The starting design is an 82-residue helical minibinder that rests its second and third helices against small ribosomal subunit protein uS8 from Thermus thermophilus.

Target sequence: MLTDPIADMLTRIRNATRVYKESTDVPASRFKEEILRILAREGFIKGYERVDVDGKPYLRVYLKYGPRRQGPDPRPEQVIHHIRRISKPGRRVYVGVKEIPRVRRGLGIAILSTSKGVLTDREARKLGVGGELICEVW

Starting design: GLSPEEIRRRVRRIVEQFPPELLTGVTPDITFADILYQLRQHQRRIQEAARAEGLPFDAFMEALEQLMEEALERKEELRRQQ

Predicted structure:
């Protein structure tokens, strides 16, 4: 039993990018899908699709990398350099609109769960809402 | 000391020296991660140029954040025109 399915998804994404996989599958949920929608829209992943694996619903996450490098190590630069779970079961983190952090001095994003939906820090500030601080990415 | 407006003008000039034009050549399809990638490609050169201009690191970063916000707003404006 997973105690933090969101942390599991983020870890699967992190691990898969570090070994340059084309994709990784995670058990499907609406909340995971909302997070993936933001990651895709912001350019951190290529996208995702709903798939069935052995009759069970999964989200297939298509991973994104920079161009192939020249030289002795041709491995691409990572697109996701950092992805971290913030609020966790047993230690939730909630912020008001004025307490939304600036991730990496504005050179990163946070994803929040708010009364107006799952939003980036920029969107949450524009709508004047705070919420649960889910993760940060850059 | 330099005013925040002057610091921002200098940071804009520095960023615009590096192709592609990081914050002024925004298209409706550019993503946040695309902009980060481009900044990383020139990060050391941008930081050296800022240091040569006498810009304190914290003031430089604040101005860069503001320019990033402008670029994202322009991207969204262009998308609405599609």
């Amino acid at each position: 039993m997973l105690t933090d399915p969101i942390a599991d998804m983020l870890t699967r994404i992190r691990n898969a990018t570090r070994v340059y996989k084309e994709s990784t599958d995670v058990p499907a949920s609406r909340f995971k899908e909302e997070i993936l929608r933001i990651l895709a829209r912001e350019g951190f992943i290529k996208g995702y699709e709903r798939v069935d694996v052995d009759g069970k619903p999964y989200l297939r996450v298509y991973l994104k990398y920079g161009p192939r490098r020249q030289g002795p190590d041709p491995r691409p630069e990572q697109v996701i350099h950092h992805i971290r779970r913030i609020s966790k079961p047993g230690r939730r983190v909630y912020v008001g609109v004025k307490e939304i952090p600036r991730v990496r001095r504005g050179l990163g994003i946070a994803i929040l769960s708010t009364s107006k939906g799952v939003l980036t820090d920029r969107e949450a500030r524009k709508l004047g809402v705070g919420g649960e601080l889910i993760c940060e990415v850059w | 000391g330099l005013s925040p407006e002057e610091i921002r003008r200098r940071v804009r000039r520095i960023v615009e020296q590096f192709p592609p034009e990081l914050l002024t050549g925004v298209t409706p399809d550019i993503t946040f991660a695309d902009i980060l990638y481009q900044l990383r490609q020139h990060q050391r050169r941008i930081q050296e140029a800022a240091r040569a201009e006498g810009l304190p690191f914290d003031a430089f970063m604040e101005a860069l954040e503001q320019l990033m916000e402008e670029a994202l707003e322009r991207k969204e404006e262009l998308r609405r025109q599609q």

On binder helix 2, F32 nestles among target E42, F44, L107, G108 and I109, and the backbones of F32 and A33 hydrogen bond to that of target E42. Helix 3 turns a row of acidic side chains toward target R102, R105, R122 and K126. All structures and binding effects described here, however believable, are computed and not measured. Each round mutates the incumbent, the best binder so far.

Round 1 changes F to M at position 32 and A to Y at position 33, for a large predicted loss. The binder no longer docks reliably. Removing a well-packed ring or crowding the backbone hydrogen bonds with tyrosine could each be responsible.

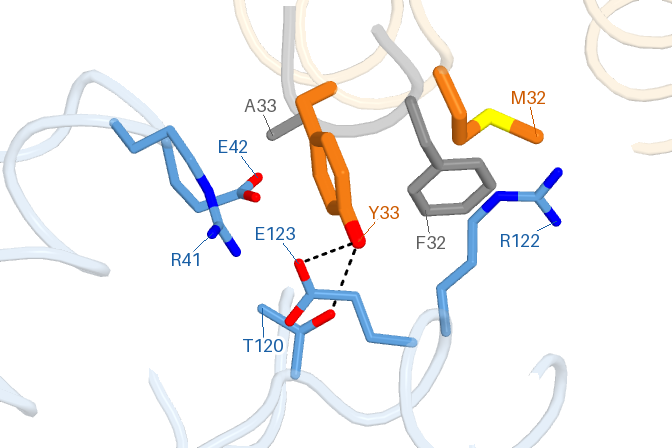
Positions 32 (F to M) and 33 (A to Y) near target E42 and R122, with the old binder overlaid on the new pose, old side chains gray, new ones orange and target residues blue. The close-ups each come from a single predicted structure, whose polar contacts are dashed; the text follows the consensus of the predictions, so the two can differ.

Round 2, R to V at position 40 and E to Y at position 69, is inferior by the score. Valine touches target E77 but gives up arginine's hydrogen bond and packing with target H81. Tyrosine still leans on target R122, without the salt bridge. Either lost polar pairing may matter.

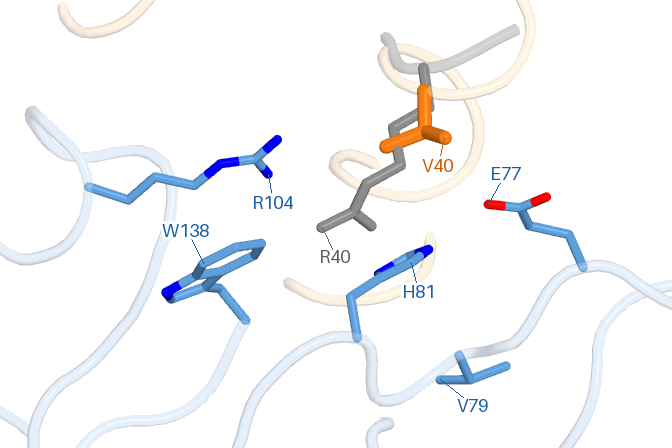
R to V at position 40, near target E77 and H81.

In round 3, L to G at position 39 with R to K at position 40 is computed to be unfavorable. Lysine keeps the hydrogen bond to target H81 and pairs with target E77, but binder D34, L36 and Y37 each lose a contact. Although L39 only grazes the target, glycine there may loosen helix 2.

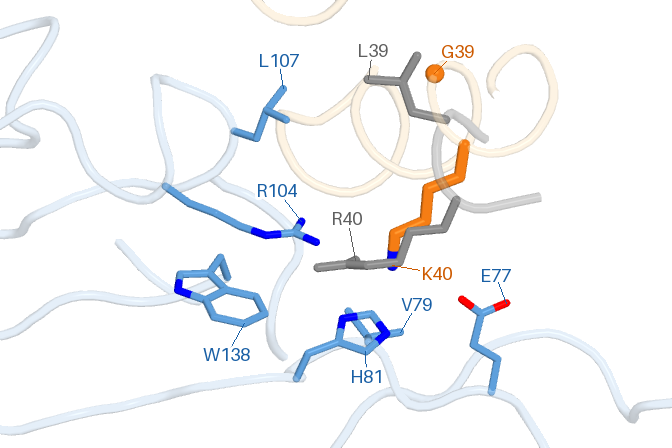
Positions 39 (L to G) and 40 (R to K), near target E77, H81 and L107.

Round 4 tries F to N at position 32 and D to Y at position 58, and the predicted loss is large. No dependable pose emerges. Small, polar asparagine probably suits the hydrophobic patch poorly, and tyrosine cannot keep the salt bridge to target R105.

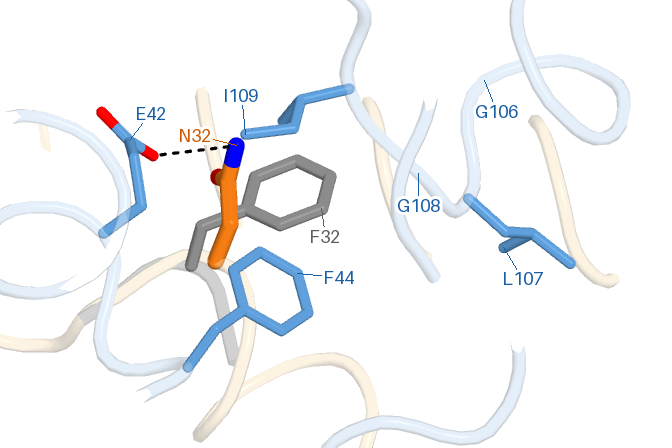
F to N at position 32, among target F44, L107 and I109.

Round 5 combines F to Y at position 32, L to R at position 36, D to E at position 58 and M to L at position 68. It is far inferior by the score, and its placement is uncertain. Arginine puts a charge where leucine lay against target F44, L107 and W138, one possible cause among four.

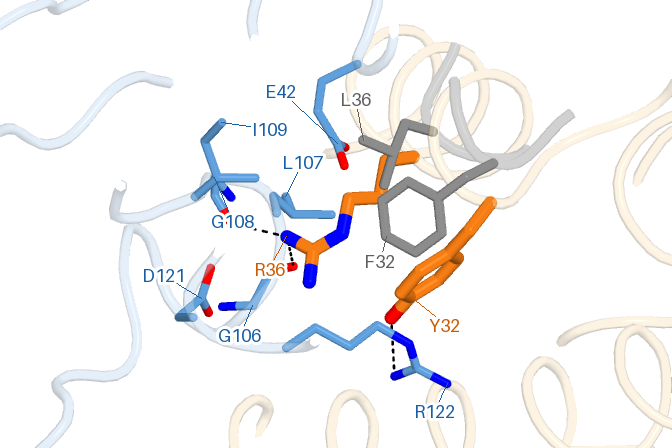
Overlay at positions 32 (F to Y) and 36 (L to R), near target L107 and I109.

Round 6 makes T to E at position 31 and A to F at position 33, computed to be strongly unfavorable. With no trustworthy pose, reasons are guesses: glutamate may repel target E42, and a ring may not fit where alanine meets target G43 and F44.

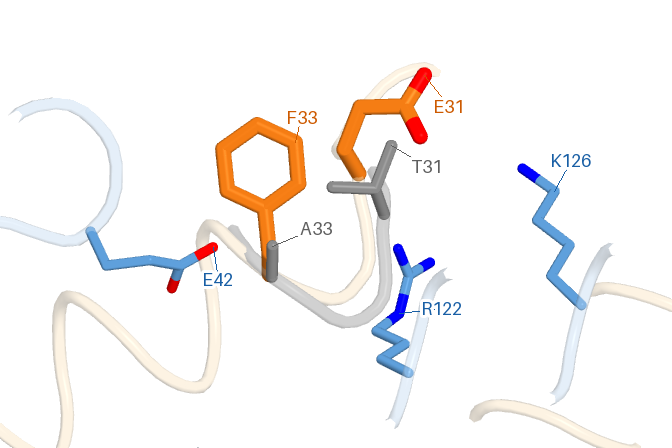
Overlay at positions 31 (T to E) and 33 (A to F), with target E42, R122 and K126.

Round 7 brings T to S at position 31, Q to L at position 47, F to D at position 57 and E to D at position 65. The result is a predicted loss. Serine only brushes target E42 and G43, while D65 bridges to target R102 and R122 but sheds glutamate's packing. The shorter side chains may fit less snugly, and losing F57 could disturb the binder's own fold.

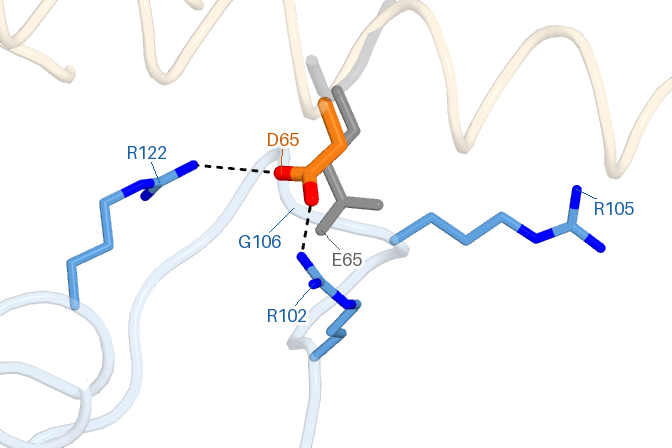
E to D at position 65, near target R102, R105 and R122.

Round 8 makes R to K at position 10 and A to V at position 33, for a slight predicted gain. Valine keeps the backbone hydrogen bond and also reaches target V79, while position 10 has no lasting target contact. Binder R40 gains a salt bridge as D34 loses one, a trade that may explain the small margin. Both mutations enter the incumbent.

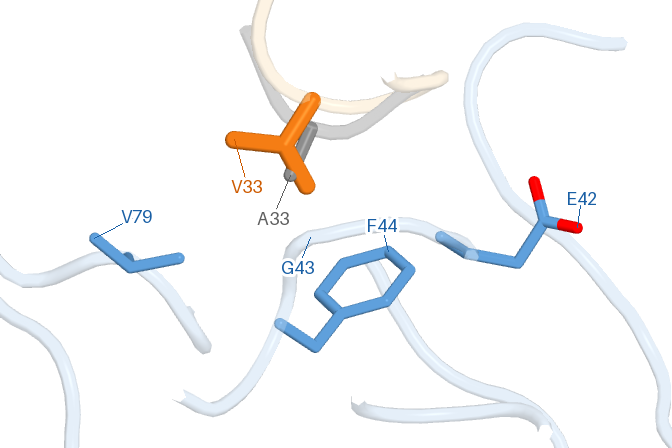
A to V at position 33, beside target G43, F44 and V79.

Round 9, D to E at position 34 and M to F at position 68, is far inferior by the score. The binder cannot be placed with confidence. Beforehand, D34 hardly reaches target K64 and M68 rests on target L107, which does not explain so large a drop.

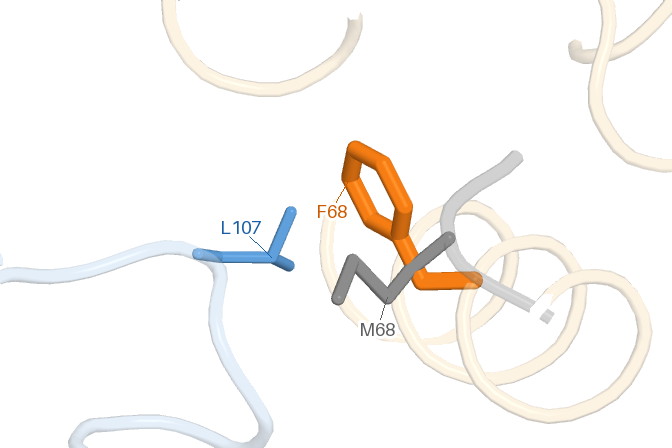
Overlay of M to F at position 68, with target L107.

Round 10 pairs V to A at position 33 with M to F at position 68 and is computed to be favorable. Alanine gives up target V79, but binder D34, L36 and Y37 regain their contacts with target K64, F44 and E77. Phenylalanine sits against target L107 as methionine did, perhaps offering a broader, more rigid hydrophobic face. This becomes the incumbent, differing from the start only by K10 and F68.

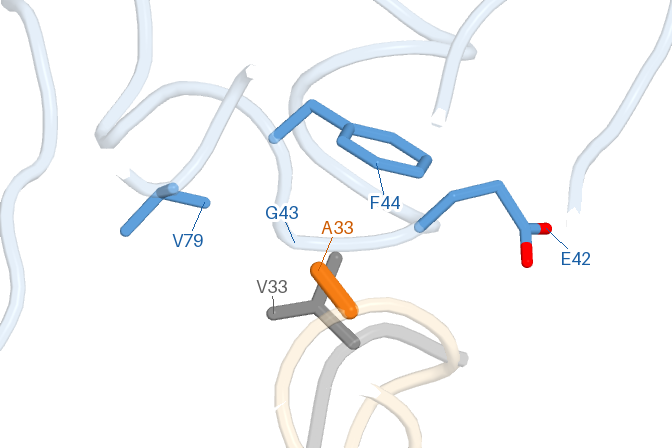
V to A at position 33, beside target G43, F44 and V79.

Round 11 introduces T to S at position 31, A to S at position 33, Y to E at position 37 and G to D at position 54. A large predicted loss follows, with no settled pose. Among other possible causes, glutamate replaces a ring lying against target P67 and E77 and could repel the latter.

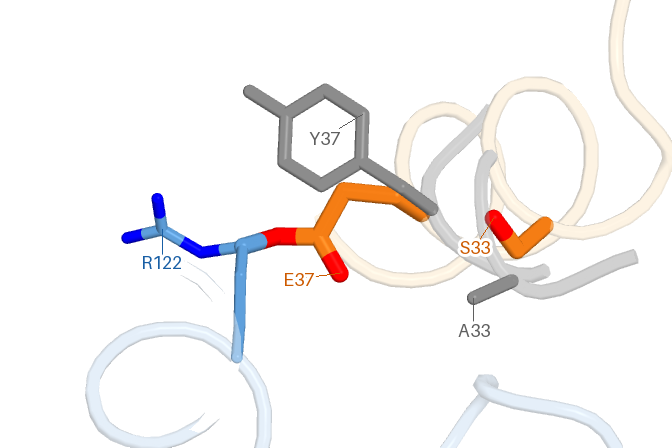
Overlay at positions 33 (A to S) and 37 (Y to E), with target R122.

In round 12, F to Y at position 32 with E to Q at position 65 is computed to be strongly unfavorable. Tyrosine hydrogen bonds to the backbone of target G106 and G108 but loses the packing with target L107. Glutamine trades the salt bridge to target R102 for hydrogen bonds, and binder D58 loses its bridge to target R105. The new bonds apparently do not repay burying a hydroxyl, giving up charge pairs, or both.

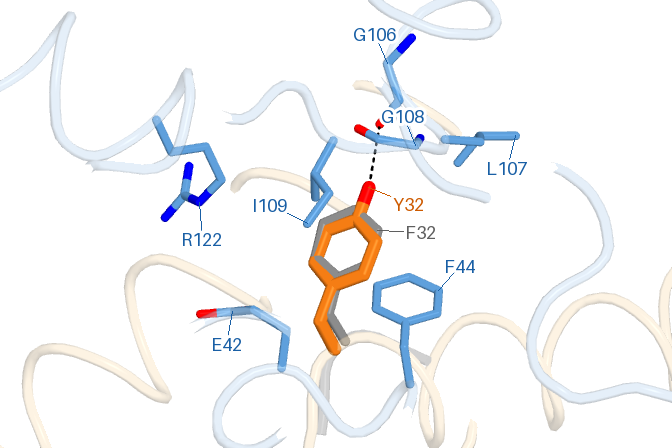
F to Y at position 32, among target F44, G106, L107 and G108.

Round 13, G to M at position 1 and D to E at position 34, is about level by the score, so the incumbent stays. Either acid pairs with target K64, and position 1 has no stable contact. Since E34 and F68 coexist here, the drop in round 9 may have depended on V33.

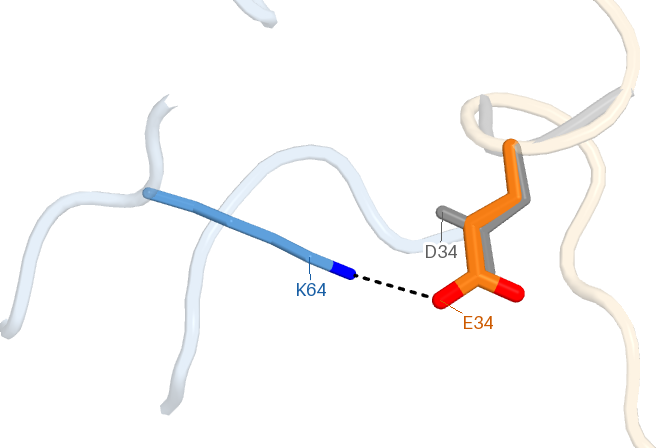
D to E at position 34, with target K64.

Round 14 changes F to M at position 68 and Q to R at position 81, giving a large predicted loss. Methionine still meets target L107, but binder L39 no longer does. Position 81 stays off the interface, so the contacts hardly account for the size of the effect.

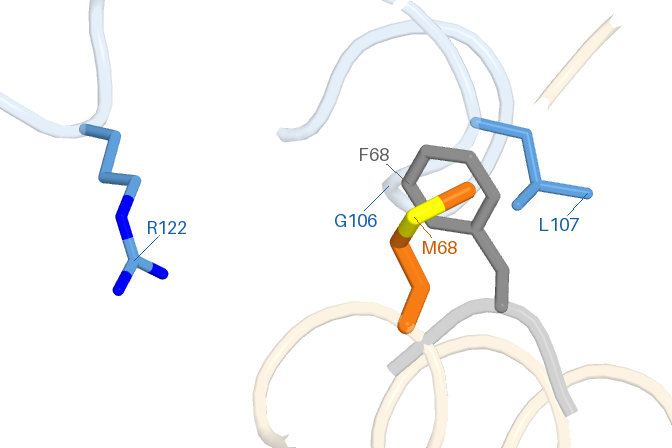
F to M at position 68, near target G106, L107 and R122.

Round 15 tries F to L at position 32 and D to Y at position 58, and is inferior by the score. Leucine holds on to target E42, F44 and I109 but not L107 or G108, and tyrosine forfeits the salt bridge to target R105. Round 4 had asparagine with the same Y58 and no reliable pose, which suggests that hydrophobicity at position 32 helps, though the incumbent has since changed.

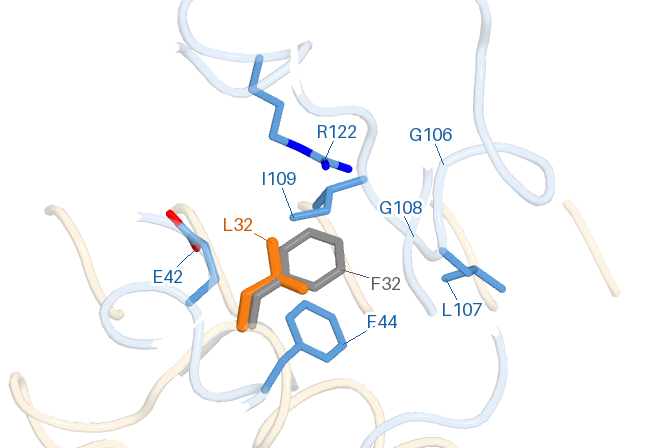
F to L at position 32, among target F44, L107 and I109.

In round 16, Q to I at position 38 with F to M at position 68 is computed to be unfavorable. Position 38 does not engage the target, and binder L39 again slips off target L107. Two losses with different partner mutations point to the ring at position 68 as useful, possibly because it organizes nearby packing.

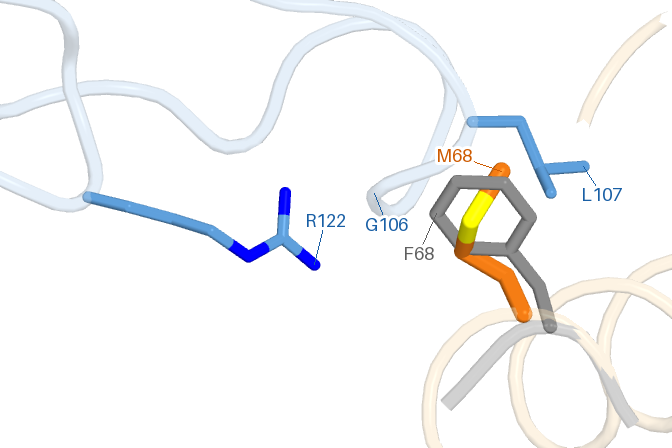
F to M at position 68, beside target G106, L107 and R122.

Round 17 makes D to Y at position 34 and E to Q at position 65, for a large predicted loss. Docking becomes uncertain. The replaced acids paired with target K64 and R102, so weaker charge complementarity is a reasonable explanation.

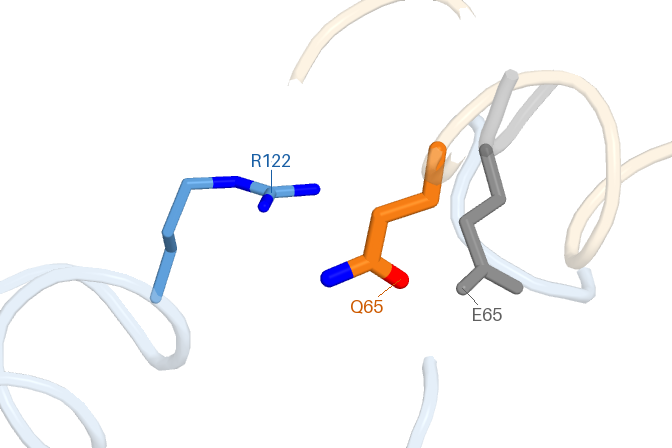
Overlay of E to Q at position 65, with target R122.

Round 18 combines T to Y at position 31, F to N at position 32, D to E at position 34 and E to Q at position 65. It is far inferior by the score and lacks a credible pose. E34 was tolerated in round 13, so suspicion falls on the added bulk at 31, the lost ring at 32 and the lost charge at 65.

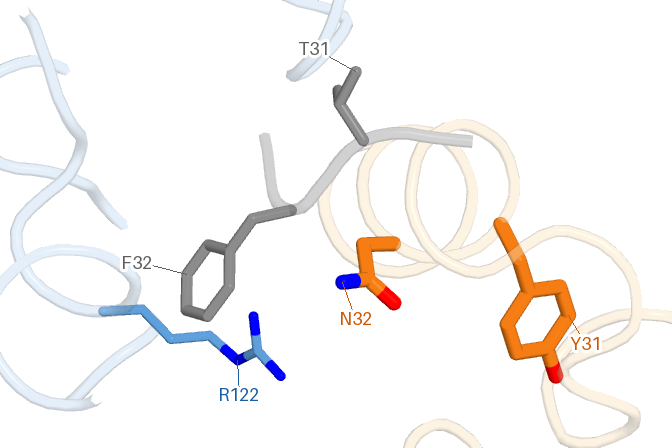
Overlay at positions 31 (T to Y) and 32 (F to N), with target R122.

Round 19 combines D to E at position 34, Q to A at position 38, H to L at position 42 and Q to F at position 47. It is slightly superior by the score, and all four are kept. E34 preserves the salt bridge to target K64, the others make no lasting target contact, and binder L39 leaves target L107. The contacts do not explain the gain, though a steadier helix 2 might.

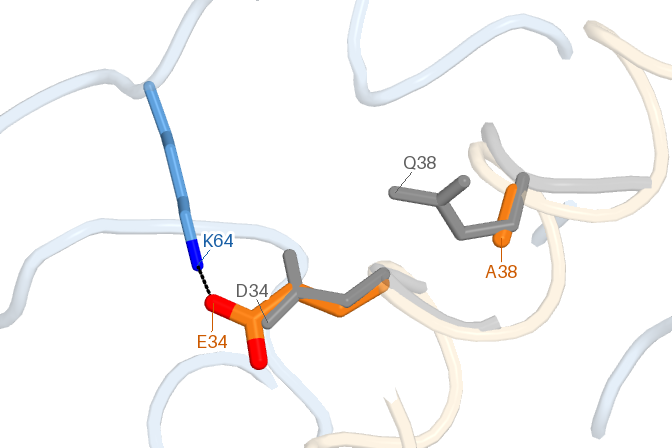
Positions 34 (D to E) and 38 (Q to A), with target K64.

The round 19 design is the best overall, far superior to the start by the score and with a confidently predicted interface. It carries K10, E34, A38, L42, F47 and F68.

Final design: GLSPEEIRRKVRRIVEQFPPELLTGVTPDITFAEILYALRQLQRRIFEAARAEGLPFDAFMEALEQLFEEALERKEELRRQQ

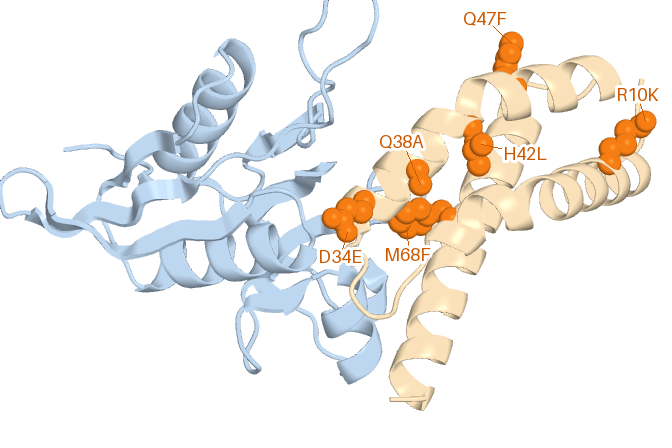
The final complex, with the target pale blue, the binder pale orange and side chains that differ from the start as orange spheres.

Against this target, the predictions favor a hydrophobic center bordered by complementary charges. The center is binder F32 and L36 on the patch around target F44 and L107, joined by F68 against L107. A small side chain at position 33 suits the close backbone approach to target E42, with T31 packed alongside. At the edges, the favored design has either acid at position 34 for target K64, Y37 against target P67 and E77, and R40 and Q41 for the region of target E77 and H81. Binder D58, E65 and E69 meet target R102, R105 and R122, supported by packing from binder M61 and L72.

The predictions disfavor replacing binder F32, even with tyrosine or leucine, as well as rings at position 33, charge at 36 or 37, glycine at 39, methionine in place of F68, and neutralizing the interface acids. Because every round changes several residues, the lessons that recur, at positions 32, 33, 65 and 68, are the best supported.